# Nanobody variants against a Chloroflexota cupin

Target, a cupin from Chloroflexota: MHHSFSLTDLPDLPDTIAPDGSEIRFLNSSDKGSSMVHTLLRPGSTTQAVHHRTVRERWICIAGQGRLWRSNGHKESVITLKQGVECDISVGTKFQFQADDGDTPLEIIITTTPPWPGDGEAIKCSGKWTPVL

Starting nanobody, numbered sequentially: QWQLVESGGGLVQAGGSLRLSCTASGFIFSSLHMGWYRQTAGNEREWVAFIFTGNPTIYADSVKGRFTISRDNAKNTVYLQMNSLKPEDTAVYYCAAFELKRTGRRRKWKEYWGQGTPVTVSS

Modelled complex:
């Protein structure tokens, strides 16, 4: 069985809502190396802060603008998210992100390594901003 | 009128290298996400590598460490450097371009495909 990846497979409705409140559309069928999703945050929204128990993530922003907060107990940062920005979120790092107000959603391709293990992976935590969904 | 034109395919011995090029015209090239796909006879087309606007890249597991995708926005060209080639890399390689079109909350990827360039890796 082969596996495929195509941006043309994005459905109009999300496949699920992530624990942080963002819209998720799955991009790959089972690959033993990683999971890949399209993540959408509606304009003006702020996610529920979470950290992950076992997976690390690589983020590639493909549309919209906003910001990402990360904290690992030693280091804390906020970066601007805009088209072309990439970043990593290591295992256990708290994160929260916001989409700017306006007409354009924030859209991110997220690769999760190892593959996303299912419910219970994301642990809600305190963040930098009050969630707005 | 848009075009995507691949070049650089051919015959190469296992362990060798090829560099594929895809030149785009009729686009605002810096606004395109670009990809390479490949297809063997009797099989579905499979994704190989993808480069987003702003140059982040992702690769299929079967080519990581051997293939490198890059782009030159001044030349409206995307490249695929293929090293350490194996017979199983034999395929027709297709350049693809994608742009996300949105009206309100509806989203549609507009996709554009080249005609393909054959690559044969001799066993």
């Amino acid at each position: 069985m082969h596996h495929s990846f195509s941006l043309t497979d994005l459905p109009d409705l999300p496949d699920t809502i992530a624990p942080d409140g963002s819209e998720i559309r799955f991009l790959n069928s089972s690959d033993k190396g990683s999971s890949m999703v399209h993540t959408l945050l509606r304009p003006g929204s702020t996610t529920q802060a979470v950290h992950h128990r076992t997976v690390r993530e690589r983020w590639i922003c493909i549309a919209g603008q906003g910001r990402l907060w990360r904290s690992n107990g030693h280091k804390e940062s906020v970066i601007t998210l805009k088209q072309g920005v990439e970043c990593d979120i290591s295992v256990g790092t708290k994160f929260q992100f916001q989409a700017d107000d306006g007409d354009t959603p924030l859209e991110i391709i997220i690769t999760t390594t190892p593959p996303w293990p299912g419910d219970g992976e994301a642990i809600k935590c305190s963040g930098k901003w009050t969630p707005v969904l | 009128q848009w075009q995507l034109v691949e070049s650089g395919g051919g015959l190469v011995q296992a362990g060798g290298s090829l560099r594929l090029s895809c030149t785009a015209s009729g686009f605002i090239f810096s606004s395109l996400h670009m990809g390479w796909y490949r297809q063997t006879a009797g099989n579905e087309r499979e994704w190989v590598a993808f480069i987003f606007t702003g140059n982040p890249t992702i690769y299929a597991d079967s080519v990581k460490g051997r293939f490198t995708i890059s782009r030159d926005n001044a030349k409206n060209t995307v490249y695929l450097q293929m090293n350490s080639l194996k017979p199983e890399d034999t395929a027709v390689y297709y350049c693809a371009a994608f742009e996300l079109k949105r009206t309100g909350r509806r989203r549609k990827w507009k996709e554009y495909w080249g005609q393909g360039t054959p690559v044969t890796v001799s066993s």

All structures and effects on binding are computed rather than measured, and may be mistaken.

1. G54→H + P56→F altered CDR2 of the starting nanobody, where G54 grazed target G84 and P56 lay against target I60, G84 and E86. The result was a predicted loss. No reliable complex was modelled, but the larger rings may have crowded this close approach.

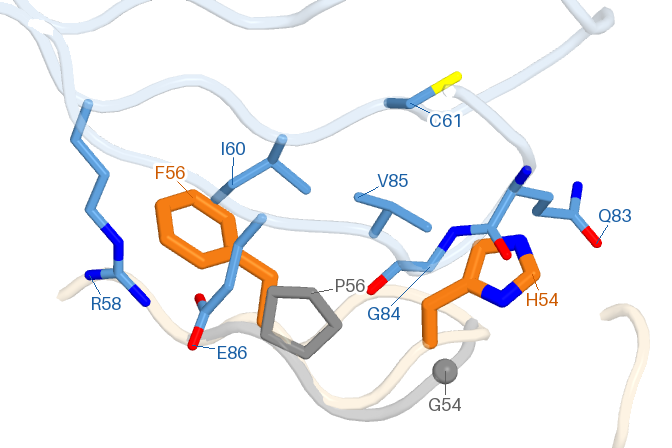
G54→H + P56→F overlaid on the earlier pose near target I60, G84 and E86, with old side chains gray, new ones orange and target residues blue. These views use one predicted model apiece and draw its polar contacts as dashes; only those that persist from model to model count as bonds in the text.

2. F52→W + L100→V changed a CDR2 phenylalanine seated on the target's strand residues I60, I62 and I109, and a CDR3 leucine that brushed target A63 and E107. The pair was expected to hurt greatly. Its placement was uncertain; tryptophan may have been too bulky for the isoleucine patch.

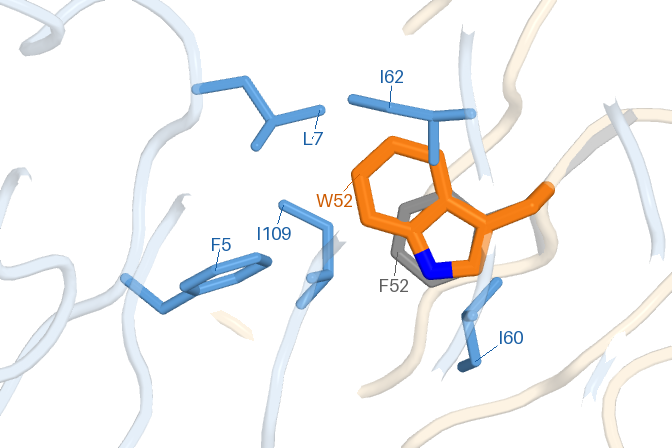
F52→W overlaid on the earlier pose near target I60, I62 and I109.

3. F52→G + P56→I replaced two CDR2 residues that shared target I60. A large predicted loss followed, with no dependable pose. Glycine would leave the isoleucines uncovered, and both mutations could loosen the loop.

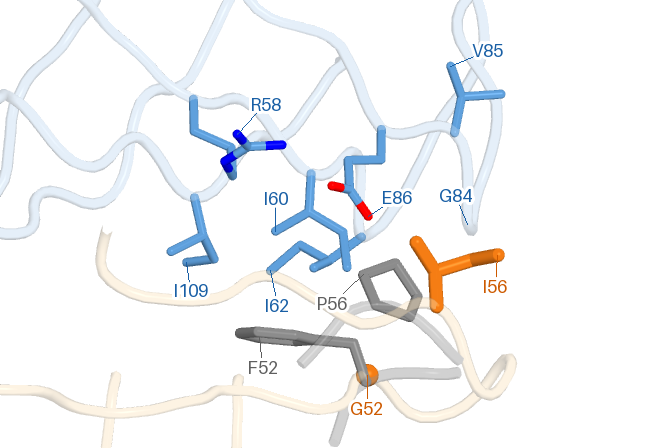
F52→G + P56→I beside target I60, I62, E86 and I109.

4. In T53→N + R102→H, the original CDR2 threonine hydrogen-bonded to target Q83, while the CDR3 arginine skimmed target A63, T104 and P105. The design was expected to hurt binding. Without a trustworthy structure, a disturbed bond to Q83 remained only a possible cause.

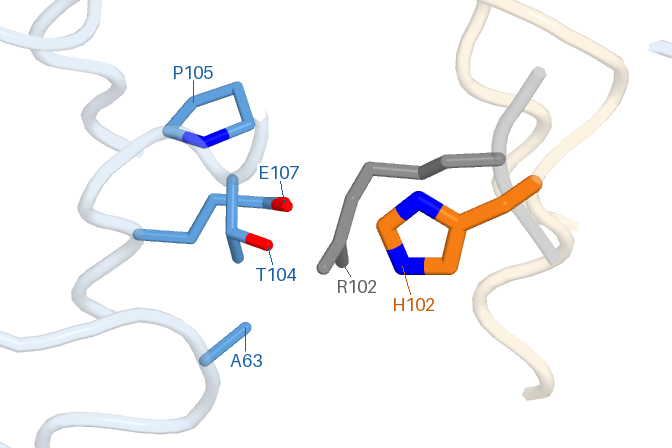
R102→H beside target A63, T104 and P105.

5. H33→M + R105→Y replaced a CDR1 histidine resting on target I62 and a CDR3 arginine that paired with target E23 but pressed against the like-charged target R42. This predicted gain became the best design so far. In a shifted pose, Y105 lay on target R42, P43 and P105, M33 had no stable partner, and framework D61 formed a salt bridge with target R56. Relief of charge repulsion plausibly contributed, though the mutations were not separated.

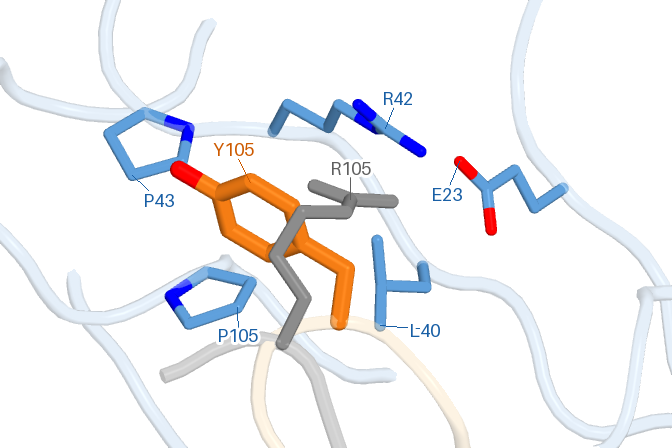
R105→Y among target E23, R42, P43 and P105.

6. R107→Y + K110→L removed two CDR3 charges. Binder R107 had lain across target R25, H38 and L40 and formed a salt bridge with target E107; K110 had grazed target S6 and T8. The predicted loss was large. No pose was reliable, but tyrosine may have fitted this strand surface poorly.

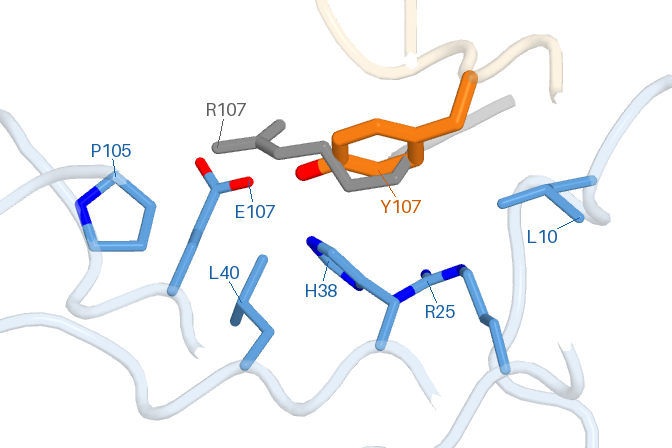
R107→Y beside target R25, H38, L40 and E107.

7. R107→P + Y112→N replaced the same arginine and a CDR3 tyrosine that brushed target F5. The pair was expected to help and was carried forward. P107 nestled against target L10, R25, H38 and L40. The pose shifted, breaking the D61 salt bridge but bringing binder M33 onto target L7 and I62 and letting framework Y37 hydrogen-bond to the target F5 backbone. A compact, neutral ring may have stiffened CDR3 while sparing target R25 a positive neighbour.

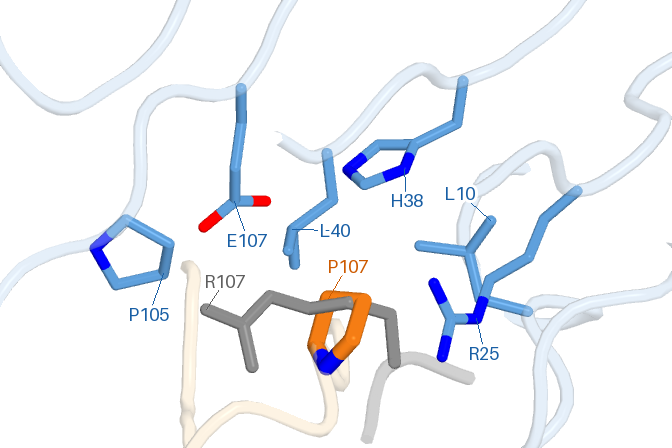
R107→P among target L10, R25, H38 and L40.

8. F98→V + P107→R changed a CDR3 ring lying on the target's helical L7 and T8, together with the proline on target L10, R25, H38 and L40. The design was expected to hurt binding badly. The binder shifted and V98 held no lasting contact. R107 regained its salt bridge with target E107, which apparently could not offset the packing lost at both positions.

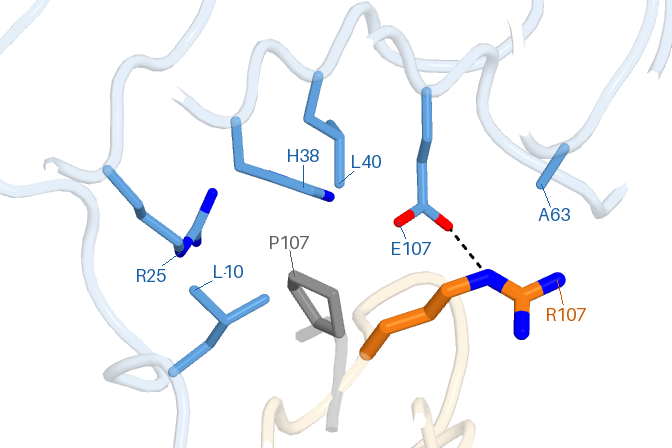
P107→R near target L10, H38, L40 and E107.

9. Y105→R + P107→R replaced that proline and the tyrosine covering target R42, P43 and P105. This brought a large predicted loss. In a different pose, R105 only grazed target D12, while R107 made a backbone hydrogen bond with target L10 and a salt bridge with target E107. Two added positive charges probably suited the surface around target R25 and R42 poorly.

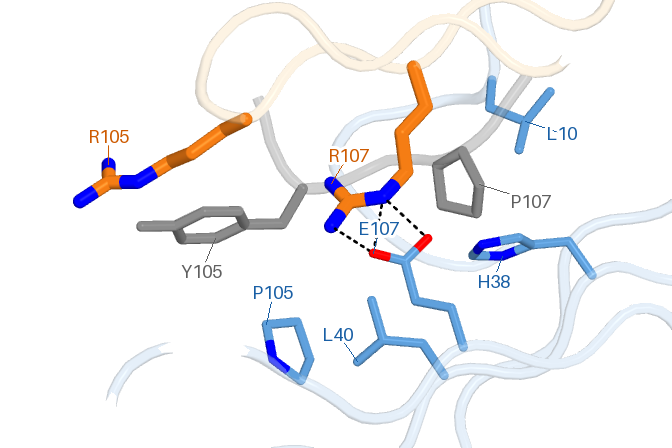
Y105→R + P107→R near target L10 and E107, with the earlier binder overlaid on the variant's pose.

10. T53→L + R102→K altered a threonine touching target Q83 and an arginine that by now lay on target P105 and paired with target E107. Predicted binding fell sharply. L53 still touched Q83, but K102 hydrogen-bonded to target T104 instead, and binder Y105 left target P105. Lysine may have lacked the reach of arginine, although L53 could also have been responsible.

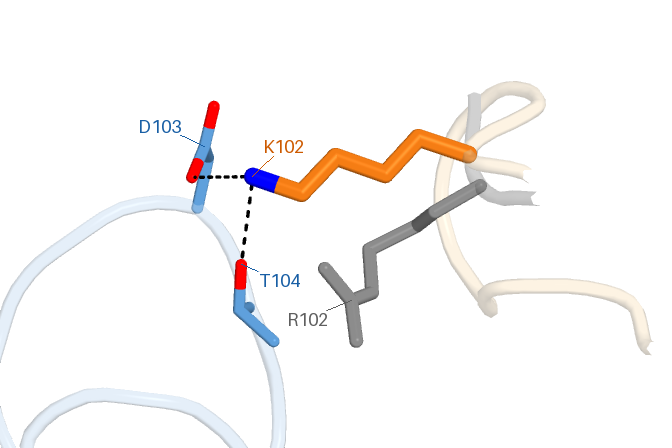
R102→K near target D103 and T104, with the earlier binder overlaid on the variant's pose.

11. M33→H + R102→E replaced the methionine on target L7 and I62 and the arginine paired with target E107. A large loss was predicted. In a shifted pose, H33 kept only I62, E102 had no steady partner, and binder Y105 left target P43 and P105. Repulsion between the new glutamate and target E107 was a plausible cause.

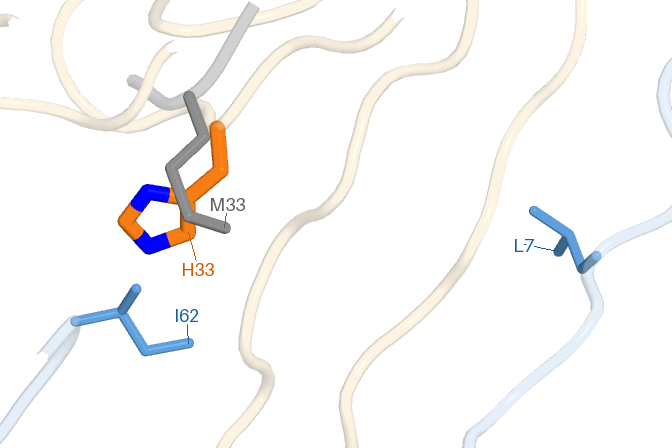
M33→H beside target L7 and I62.

12. P56→I + W109→Y changed the CDR2 proline on target I60, G84 and E86 and the CDR3 tryptophan spanning target L7, L10 and I62. The pair was expected to hurt severely, and the binder could not be placed with confidence. Tyrosine would cover less of this hydrophobic surface, and isoleucine might reshape CDR2.

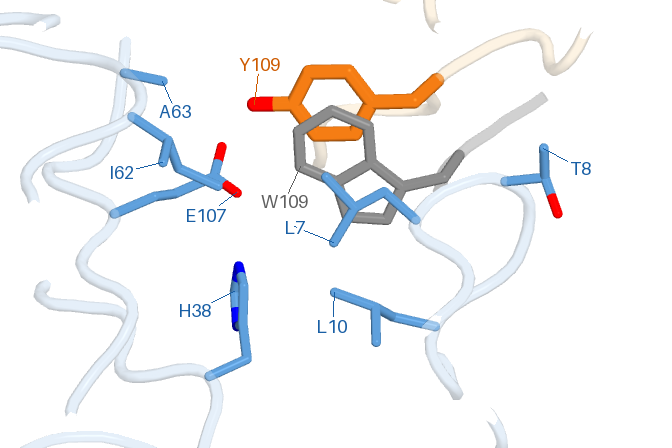
W109→Y among target L7, L10 and I62.

13. M33→H + N112→Y again replaced the methionine on target L7 and I62, this time alongside an asparagine with no stable contact. The design gave a predicted gain and became the best design so far. H33 packed against target I62 and Q83, hydrogen-bonding to Q83 and the I62 backbone; binder W109 reached target A63, and Y112 remained unengaged. The contacts suggested a benefit from histidine's polar ring, though an indirect effect of Y112 was possible. They also made R102→E the likelier cause of the loss in design 11.

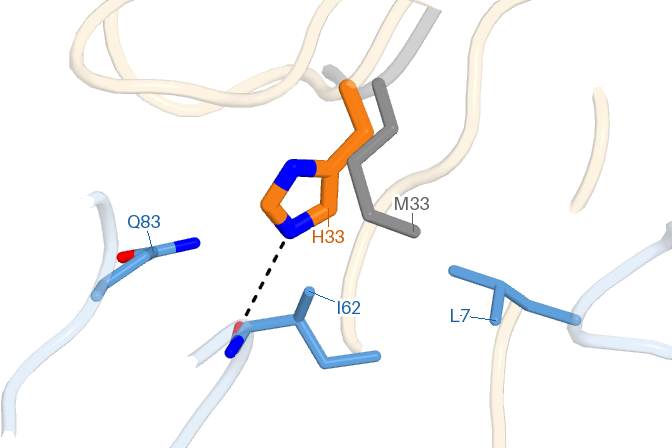
M33→H beside target L7, I62 and Q83.

14. In T57→E + F98→Q, the original threonine made a backbone hydrogen bond with target R58, and the phenylalanine covered target S6, L7 and T8. The outcome was a large predicted loss without a credible pose. Polar glutamine was probably a poor substitute for the ring, but E57 may have shared the cost.

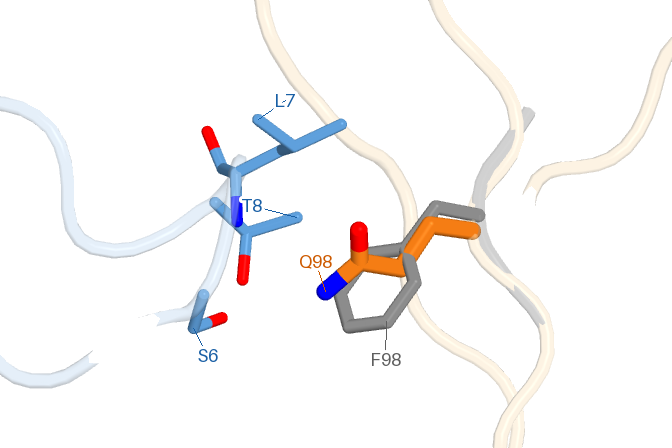
F98→Q overlaid on the earlier pose near target S6, L7 and T8.

15. T53→R + P107→V replaced the threonine against target Q83 and the proline against target L10, R25, H38 and L40. Binding was expected to suffer greatly. The modelled arrangement was unreliable; arginine may have crowded Q83, and valine would lack proline's backbone constraint.

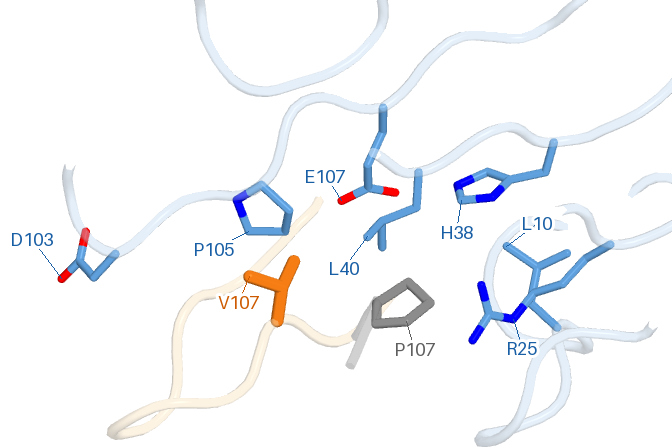
P107→V overlaid on the earlier pose near target L10, R25, H38 and L40.

16. G54→D + F98→R put charges in place of the glycine skimming target G84 and the ring on target S6, L7 and T8. A heavy loss was predicted. The binder docked differently, with R98 on target L13 and D54 lacking a steady partner. Arginine probably suited the surface around target L7 less well than phenylalanine.

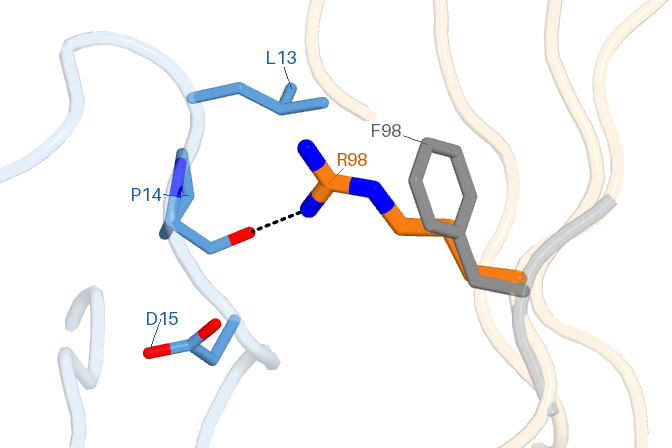
F98→R near target L13, P14 and D15, with the earlier binder overlaid on the variant's pose.

17. P107→Y + K108→S changed the proline on target L10, R25, H38 and L40 and a lysine paired with target D12. The pair was expected to hurt substantially. In a different pose, Y107 lay on target L40, R42 and P105 with a backbone hydrogen bond to target R25, while S108 merely brushed target P11 and D12. Both the extra bulk and the lost salt bridge may have mattered.

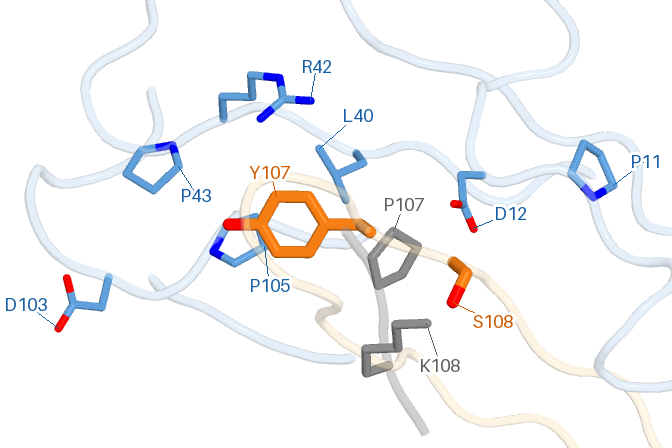
P107→Y + K108→S near target D12, L40, R42 and P105.

The best design overall was design 13: QWQLVESGGGLVQAGGSLRLSCTASGFIFSSLHMGWYRQTAGNEREWVAFIFTGNPTIYADSVKGRFTISRDNAKNTVYLQMNSLKPEDTAVYYCAAFELKRTGYRPKWKEYWGQGTPVTVSS

It differed from the start by R105→Y + R107→P, a large predicted gain, and its interface was modelled with moderate confidence.

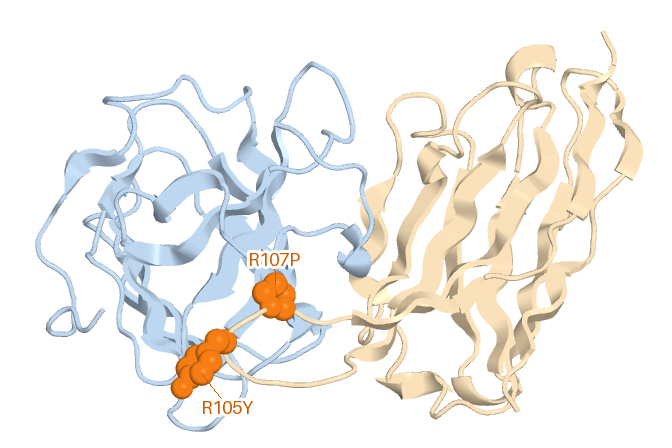
The final complex, with the target pale blue, the binder pale orange and side chains that differ from the start as orange spheres.

The predictions favored a binder that covered the target's hydrophobic residues with rings: F52 and P56 on the isoleucine patch, F98 and W109 around target L7 and T8, W47 and F50 on target F5, and compact P107 against target L10, H38 and L40. Polar support came from H33 and a small T53 at target Q83, and from positive R106 and K108 at target D12. Arginine at binder position 102 and tyrosine at 105 also appeared preferable, although neither was among the final model's main contacts. Because mutations came in pairs, these single-position preferences remained inferences. The predictions disfavored resizing or removing the core rings, enlarging binder positions 53 and 54, and placing arginine at 105 and 107, near target R42 and R25.